Substitutions in a minibinder against Haloferax sigma-70

The surface this binder covers consists of a short strand, the loops on either side of it and a neighboring helical patch. It belongs to RNA polymerase subunit sigma-70 from Haloferax, and the sequence used here may represent one domain of that protein.

Target sequence: MDSNIITEVYALPERLGLPYAFTRIDAVYIWTLGGYQVARNPDDYPIFVAVLESDVSSWQSFFEEYHIPSAFERQPETEVEGPLQVVLEPRPNLSTTTVEGHPVITLQETLEYARENSCHFGSAIPVLQEQYDATEE

The 66-residue minibinder starts as: QNIDYEAVYREAVRRLEAEGLLPGAVLRLERGEDEDYVVVHVHVEYPPGAPRPRRDRYIIAFPFRR

Predicted complex (target, then binder):
Amino acid sequence: MDSNIITEVYALPERLGLPYAFTRIDAVYIWTLGGYQVARNPDDYPIFVAVLESDVSSWQSFFEEYHIPSAFERQPETEVEGPLQVVLEPRPNLSTTTVEGHPVITLQETLEYARENSCHFGSAIPVLQEQYDATEE
Amino acid sequence: QNIDYEAVYREAVRRLEAEGLLPGAVLRLERGEDEDYVVVHVHVEYPPGAPRPRRDRYIIAFPFRR
């Protein structure tokens, strides 16, 4: 996985100036400080962003200006023009924190997501617990 | 699903080398699956005394849709 591409893409939502948080796969990546990655293809690179329901139209217009397809669920790569897509997760409220400069859903929600998707992320759970439980001692 | 584990191993090596993380790495592949996916987890660990990057381990998960 090319870390330069991730850095550039993860910086993009900040430009709009509206509240957001990285979620799902990106939350696991961010909370593990890059130590847990789902291999993404340079030609099929989804990014998962939670946004306020009231801001959805603004986010859709924003990504359209950057020629990045956005949708509410991941689309097959055969239906997406270009390598990137953004999956918007609208919410009535956002509960976020910041990890290494990136707004992200909470650790608790990230662990819940990993447990619910344990085929992909079960191995991330002990990494997250060790990384953040150990800092309290 | 006919997963080519040698291809997964080689791709993991390629990704680690591209980030300067290959020296000293010990790779172990582990398979997980559910209704929709087979996921090969490549555990990357660095034994004591190896040239070490910023952390002791990485995990790269390779999903394959059923």
């Amino acid at each position: 996985m090319d870390s330069n591409i991730i850095t550039e893409v993860y910086a993009l939502p900040e430009r709009l100036g509206l509240p957001y948080a990285f979620t799902r796969i990106d939350a696991v990546y961010i909370w593990t400080l890059g130590g847990y990655q789902v291999a993404r293809n340079p030609d099929d690179y989804p990014i998962f962003v939670a946004v306020l329901e009231s801001d959805v139209s603004s986010w859709q217009s924003f990504f359209e200006e950057y020629h990045i397809p956005s949708a509410f669920e991941r689309q097959p790569e055969t239906e997406v023009e270009g390598p990137l897509q953004v999956v918007l997760e609208p919410r009535p409220n956002l509960s976020t924190t910041t990890v290494e400069g990136h707004p992200v859903i909470t650790l608790q929600e990230t662990l819940e997501y990993a447990r619910e998707n344990s085929c992909h992320f079960g191995s991330a759970i002990p990494v997250l617990q060790e990384q953040y439980d150990a800092t309290e001692e | 699903q006919n997963i080519d584990y040698e291809a997964v191993y080689r791709e993991a090596v390629r990704r680690l080398e591209a980030e300067g993380l290959l020296p000293g790495a010990v790779l172990r592949l582990e398979r997980g699956e559910d209704e929709d996916y087979v996921v090969v987890h490549v555990h990357v660990e660095y034994p004591p005394g190896a040239p070490r990057p910023r952390r002791d381990r990485y995990i790269i998960a390779f999903p394959f849709r059923r």

All structures, and all judgments of whether binding rises, falls or holds, come from computation and not from measurement.

In the starting model, the binder's third strand lies alongside the target's strand, with binder I59 and A61 making backbone hydrogen bonds across target G35, Q37 and A39. Binder D34, Y37, V39 and H41 cover the helical patch around target C119 and H120, while R15 reaches from the binder's helix to target A39 and R40. Each variant is built from the reference, meaning the best design so far, and compared with it. Residues belong to the binder unless marked as the target's.

The first variant combines G32K and I59Y. G32, in the first strand, only grazes target C119, while the I59 side chain rests against target Y36 and S123. Introduced into this binder, the pair is predicted to be a large improvement for binding, and it becomes the reference. K32 lies lightly along target S118, C119, G122 and S123. Y59 keeps the backbone pairing and reaches target V127, and P63 gains contact with target H120. Either substitution could be responsible on this evidence.

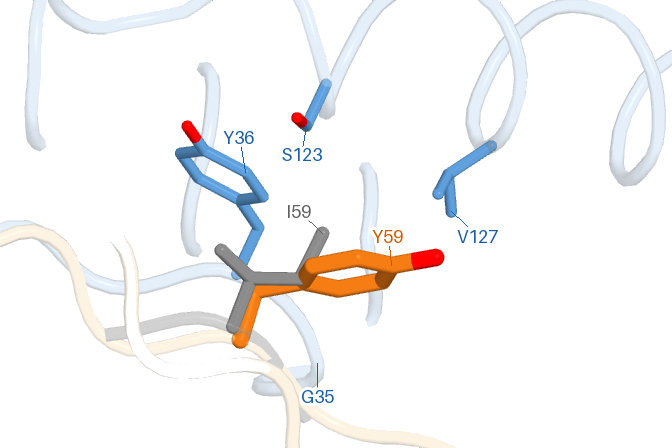
I59Y beside target G35, Y36, S123 and V127, with the old side chain in gray, the new one in orange and target residues in blue. Throughout, dashed lines are the polar contacts of just the one model drawn; a bond that most other predictions lack is treated as absent in the text.

F62Y adds a hydroxyl to a third-strand ring that sits against target A39. The variant is predicted to be affinity-preserving, and the reference keeps F62. Tyrosine makes the same contact, which suggests that the ring does the work and the hydroxyl adds little.

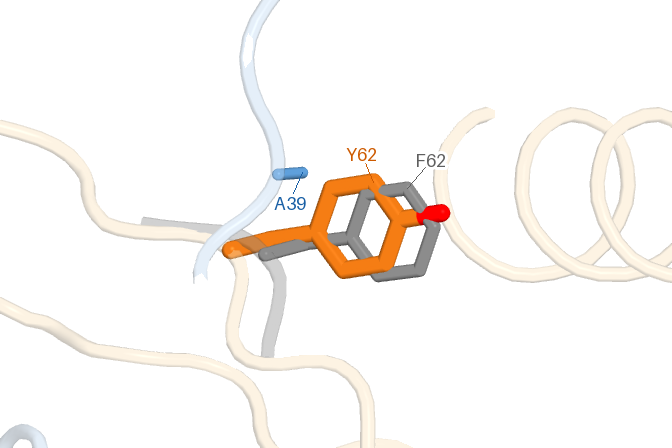
F62Y next to target A39.

Y59I restores the original isoleucine in place of the tyrosine that touches target Y36 and V127. When it is introduced, the modelled complex is about as tight as before, so Y59 stays. Isoleucine retains the backbone bonds and meets target Y36 and S123. This variant differs from the starting design only by G32K, so the lysine appears to account for most of the earlier gain.

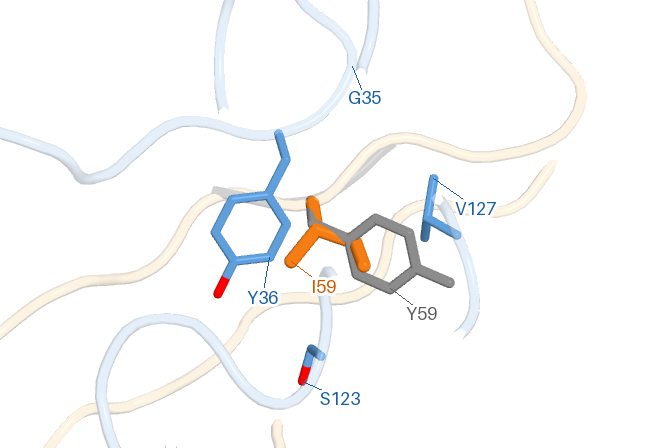
Y59I with target G35, Y36, S123 and V127.

R15I and A61D come together. R15 touches target A39 and hydrogen-bonds to the backbone of target R40, while the methyl group of A61 meets target V38. The pair is a large setback for predicted binding. I15 keeps only the contact with target A39. D61 trades target V38 for a hydrogen bond to target Y36, and H41 loses its bonds to target Y36 and C119. The missing arginine, the new carboxylate or both could be at fault.

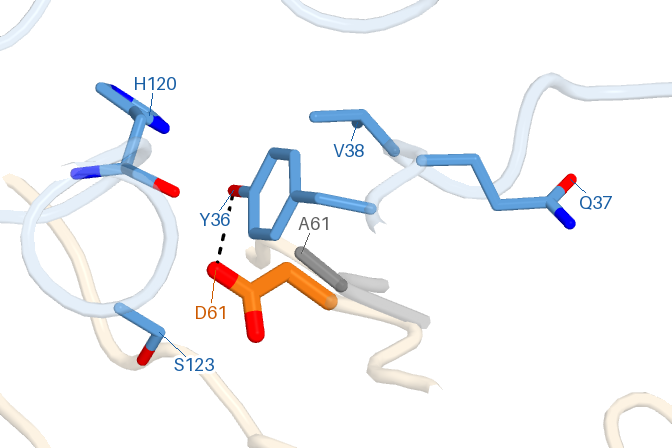
A61D among target Y36, Q37, V38, H120 and S123.

A61D is next paired with K32E, changing both the alanine against target V38 and the lysine that skims the helical patch. Computation classes this variant as strongly affinity-lowering. No reliable bound arrangement emerges, so new contacts cannot be assigned. Both substitutions make the binder more negative, which may be unwelcome against a target rich in acidic residues.

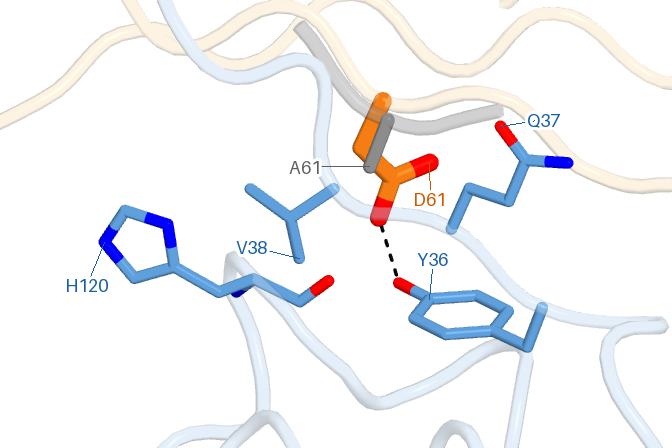
A61D with target Y36, Q37, V38 and H120.

Y58K replaces a third-strand tyrosine that lies on target G35. With lysine there, the complex is predicted to be weaker. K58 only brushes target G34 and G35, R15 loses its contact with target A39, and R55 loses its bond to the backbone of target L33. Glycines leave the main chain exposed, and a flat ring probably covers such a surface better than a flexible, charged chain.

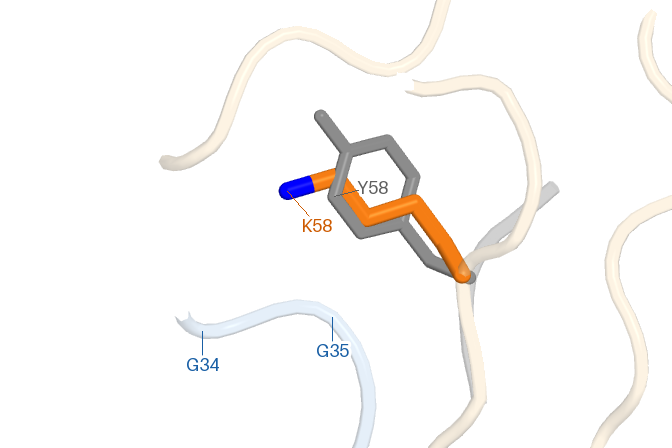
Y58K beside target G34 and G35.

A61D now appears alone, at the position that pairs with target Q37 and A39 and touches target V38. It is a large setback for computed binding, and the binder can no longer be placed with confidence. The likely cost is stripping water from a carboxylate in a snug, partly nonpolar site. This substitution could suffice to explain both earlier losses that included it, although that does not clear its partners.

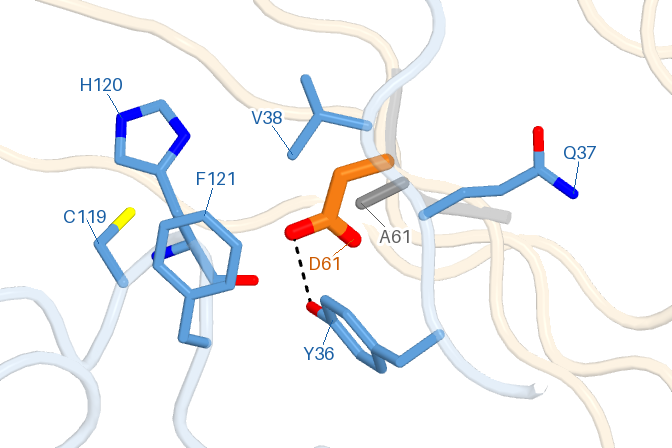
A61D with target Y36, Q37, V38, C119, H120 and F121.

D34E lengthens a loop side chain that rests on target C119. The variant is predicted to be strongly affinity-lowering. Yet E34 keeps that contact and adds hydrogen bonds to target S118 and the backbone of target C119. R54 gains a salt bridge with target E100, and R55 exchanges its bond to target L33 for one to target Q131. These contacts do not explain the loss, a reminder that extra hydrogen bonds need not mean a better design.

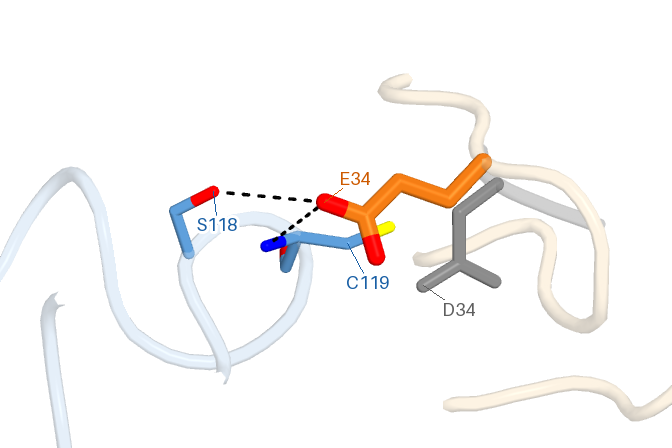
D34E beside target S118 and C119.

E33Q and D34L remove neighboring negative charges, from a glutamate that scarcely reaches target C119 and an aspartate that lies against it. When both are introduced, the complex is expected to be much weaker. The model settles on no dependable placement. The acidic residues may help shape this turn of the binder, but their separate roles cannot be read from a double substitution.

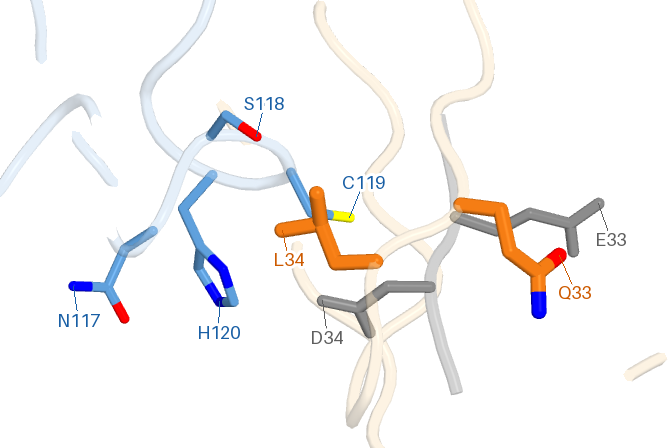
D34L and E33Q, laid onto the reference pose, near target N117, S118, C119 and H120.

E19G removes a helix side chain that makes only glancing contact with target Q37. In this binder, it is a large setback for predicted binding, and the bound position becomes uncertain. So faint a contact hardly accounts for the result. Glycine favors helices poorly, so the damage may be to the binder's own fold.

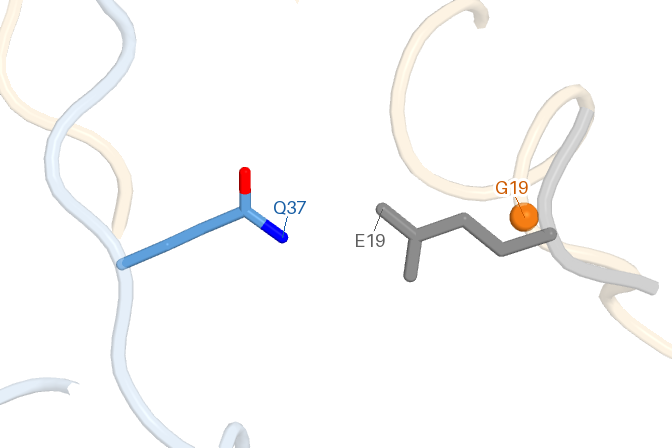
E19G, laid onto the reference pose, near target Q37.

A61Y puts a large aromatic ring where a methyl group meets target V38. The variant is computed to be strongly affinity-lowering. Y61 keeps the backbone pairing and touches target V38, H120 and F121, but P63 loses its contact with target V38. The ring probably crowds the junction of strand and helical patch. Together with A61D, this suggests a site that suits a small, uncharged side chain.

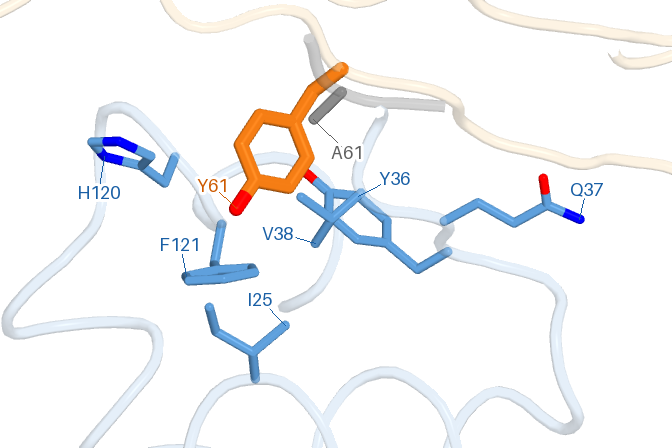
A61Y among target I25, Y36, Q37, V38, H120 and F121.

H41L changes a second-strand histidine that hydrogen-bonds to target Y36 and the backbone of target C119, and also touches target H120. With leucine introduced, the predicted complex is tighter, and this variant becomes the reference, carrying K32 and Y59 with it. L41 simply nestles against target Y36. A buried polar group must give up its bonds to water, so leucine may fill this space at lower cost than histidine, even without hydrogen bonds.

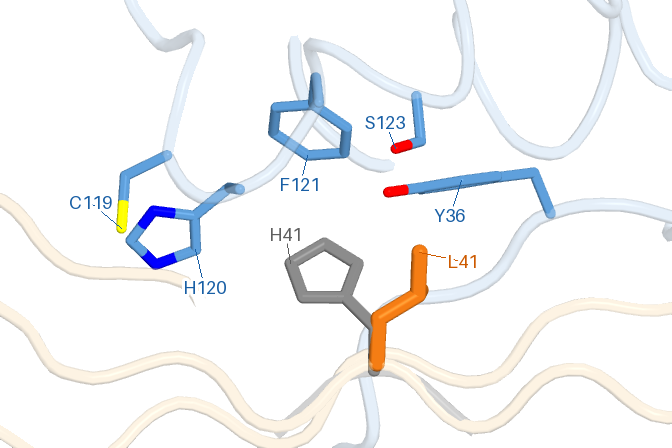
H41L among target Y36, C119, H120, F121 and S123.

Y59F and F62Y remove a hydroxyl from the ring against target Y36 and V127 and add one to the ring against target A39. The pair is a neutral change for predicted binding and is not carried forward. Both positions keep their contacts. As in the single substitutions at these sites, neither hydroxyl seems to matter much.

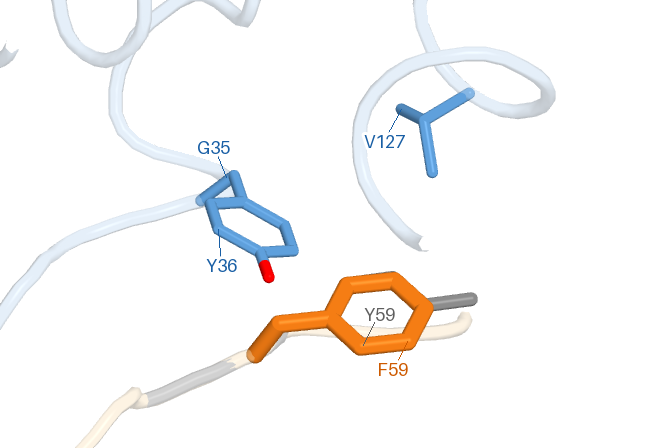
Y59F with target G35, Y36 and V127.

V39M and A61P alter the second-strand valine on target C119 and H120 and the alanine paired with the target strand. This variant is predicted to be strongly affinity-lowering. The binder shifts, with M39 meeting target H120 and S123 while D34 and Y37 lose their hold on the helical patch. P61 touches target Y36, Q37 and H120 but makes none of alanine's backbone bonds. Proline lacks an amide hydrogen, so broken strand pairing is a plausible cause, though methionine may contribute.

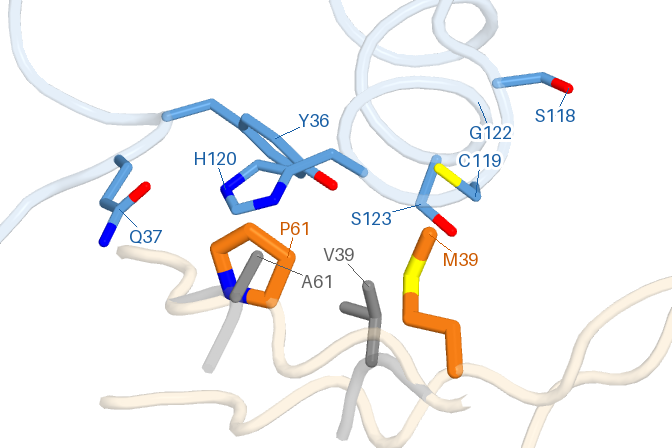
A61P and V39M with target Y36, Q37, C119, H120 and S123.

D34Y places a ring at the loop position that touches target C119. When it is introduced, the modelled complex is weaker. Y34 still meets target C119, but V39 loses contact with both target C119 and H120. The larger residue may hold the second strand away from the patch.

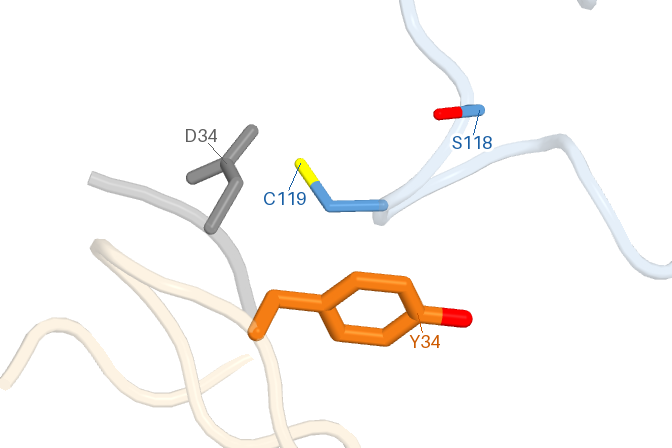
D34Y beside target S118 and C119.

E33D shortens the first-strand glutamate at the fringe of target C119 while keeping its charge. It is a large setback for predicted binding. D33 has no consistent target contact, and the binder moves. K32 loses the hydrogen bond to target S123 that it makes in the current reference, and V39 leaves the patch, while E19 bonds to target Y29 and Q37. Aspartate is less suited to strands than glutamate, so a change in local backbone shape may be responsible.

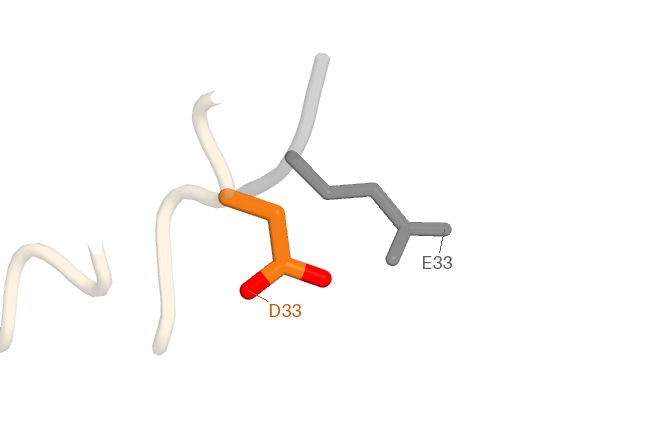
E33D, with the reference binder laid onto the variant's pose.

K32E, now alone, reverses the charge of the residue that hydrogen-bonds to target S123. The variant is computed to be strongly affinity-lowering. E32 still bonds to that serine, but D34 and V39 lose their contacts with the patch, as E19 and L21 gain others elsewhere. Since lysine outperforms both glycine and glutamate, its positive charge probably matters, whether by complementing the acidic target or by offsetting the binder's own acidic run from E33 to D36.

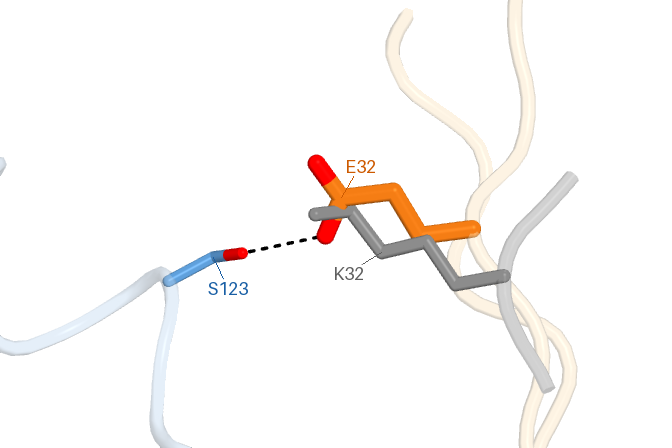
K32E near target S123, with the reference binder laid onto the variant's pose.

V39T swaps a methyl group for a hydroxyl in the side chain lying against target C119 and H120. With this substitution, the complex is predicted to be weaker. T39 still touches target C119 and forms a hydrogen bond to target H120, but P63 loses its contact with that histidine. The shapes of valine and threonine are so similar that added polarity is the likely cost, echoing the result at position 41.

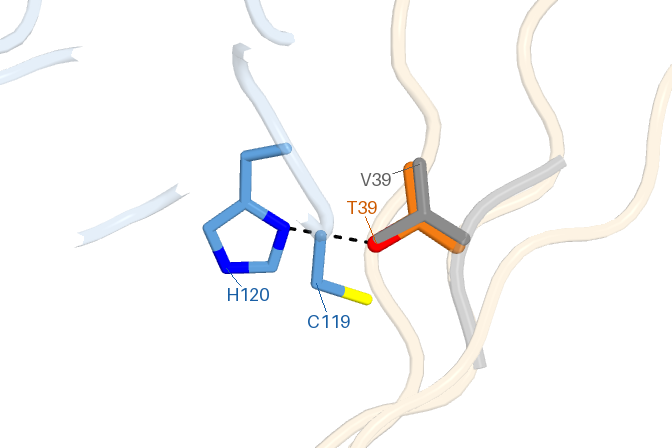
V39T beside target C119 and H120.

E19L and L41F replace the helix glutamate, which in this reference just grazes target M1, and the leucine against target Y36. Together they are a large setback for predicted binding. L19 touches target S3, and F41 meets target H120 in place of target Y36. The ring may fit poorly where leucine sits, but position 19 has already proved sensitive, so neither substitution can be singled out.

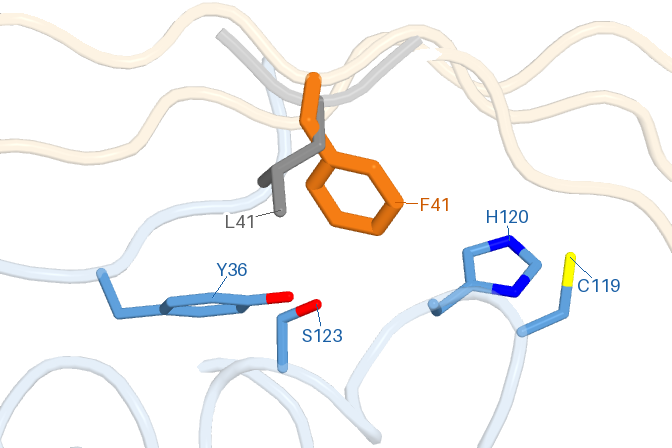
L41F with target Y36, C119, H120 and S123.

The best design overall carries G32K, H41L and I59Y. It is predicted to bind far better than the starting design, and its interface is modelled with confidence.

Its sequence is: QNIDYEAVYREAVRRLEAEGLLPGAVLRLERKEDEDYVVVLVHVEYPPGAPRPRRDRYYIAFPFRR

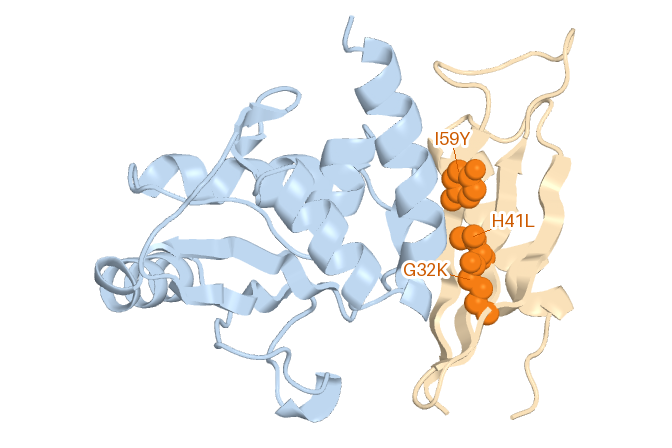
The whole final complex, with the target in pale blue, the binder in pale orange and the side chains changed by G32K, H41L and I59Y as orange spheres.

The predictions favor a binder that pairs its third strand with target G35, Q37 and A39 through the backbone of positions 59 and 61. Alanine is preferred at 61, against target V38, and a ring is preferred to lysine at 58, over target G35. There is more freedom at 59, where isoleucine, tyrosine and phenylalanine all serve, and at 62, which accepts phenylalanine or tyrosine. R15, R54 and R55 supply polar contacts around this core, though none is tested alone.

At the helical patch, the predictions favor moderately sized nonpolar side chains, with valine at 39 against target C119 and H120 and leucine at 41 against target Y36. They also favor lysine at 32 near target S123, with E33 and D34 left as they are. They disfavor negative charge at 32 or 61, bulk at 34 or 61, glycine at helix position 19, and trading nonpolar packing at 39 or 41 for hydrogen bonds.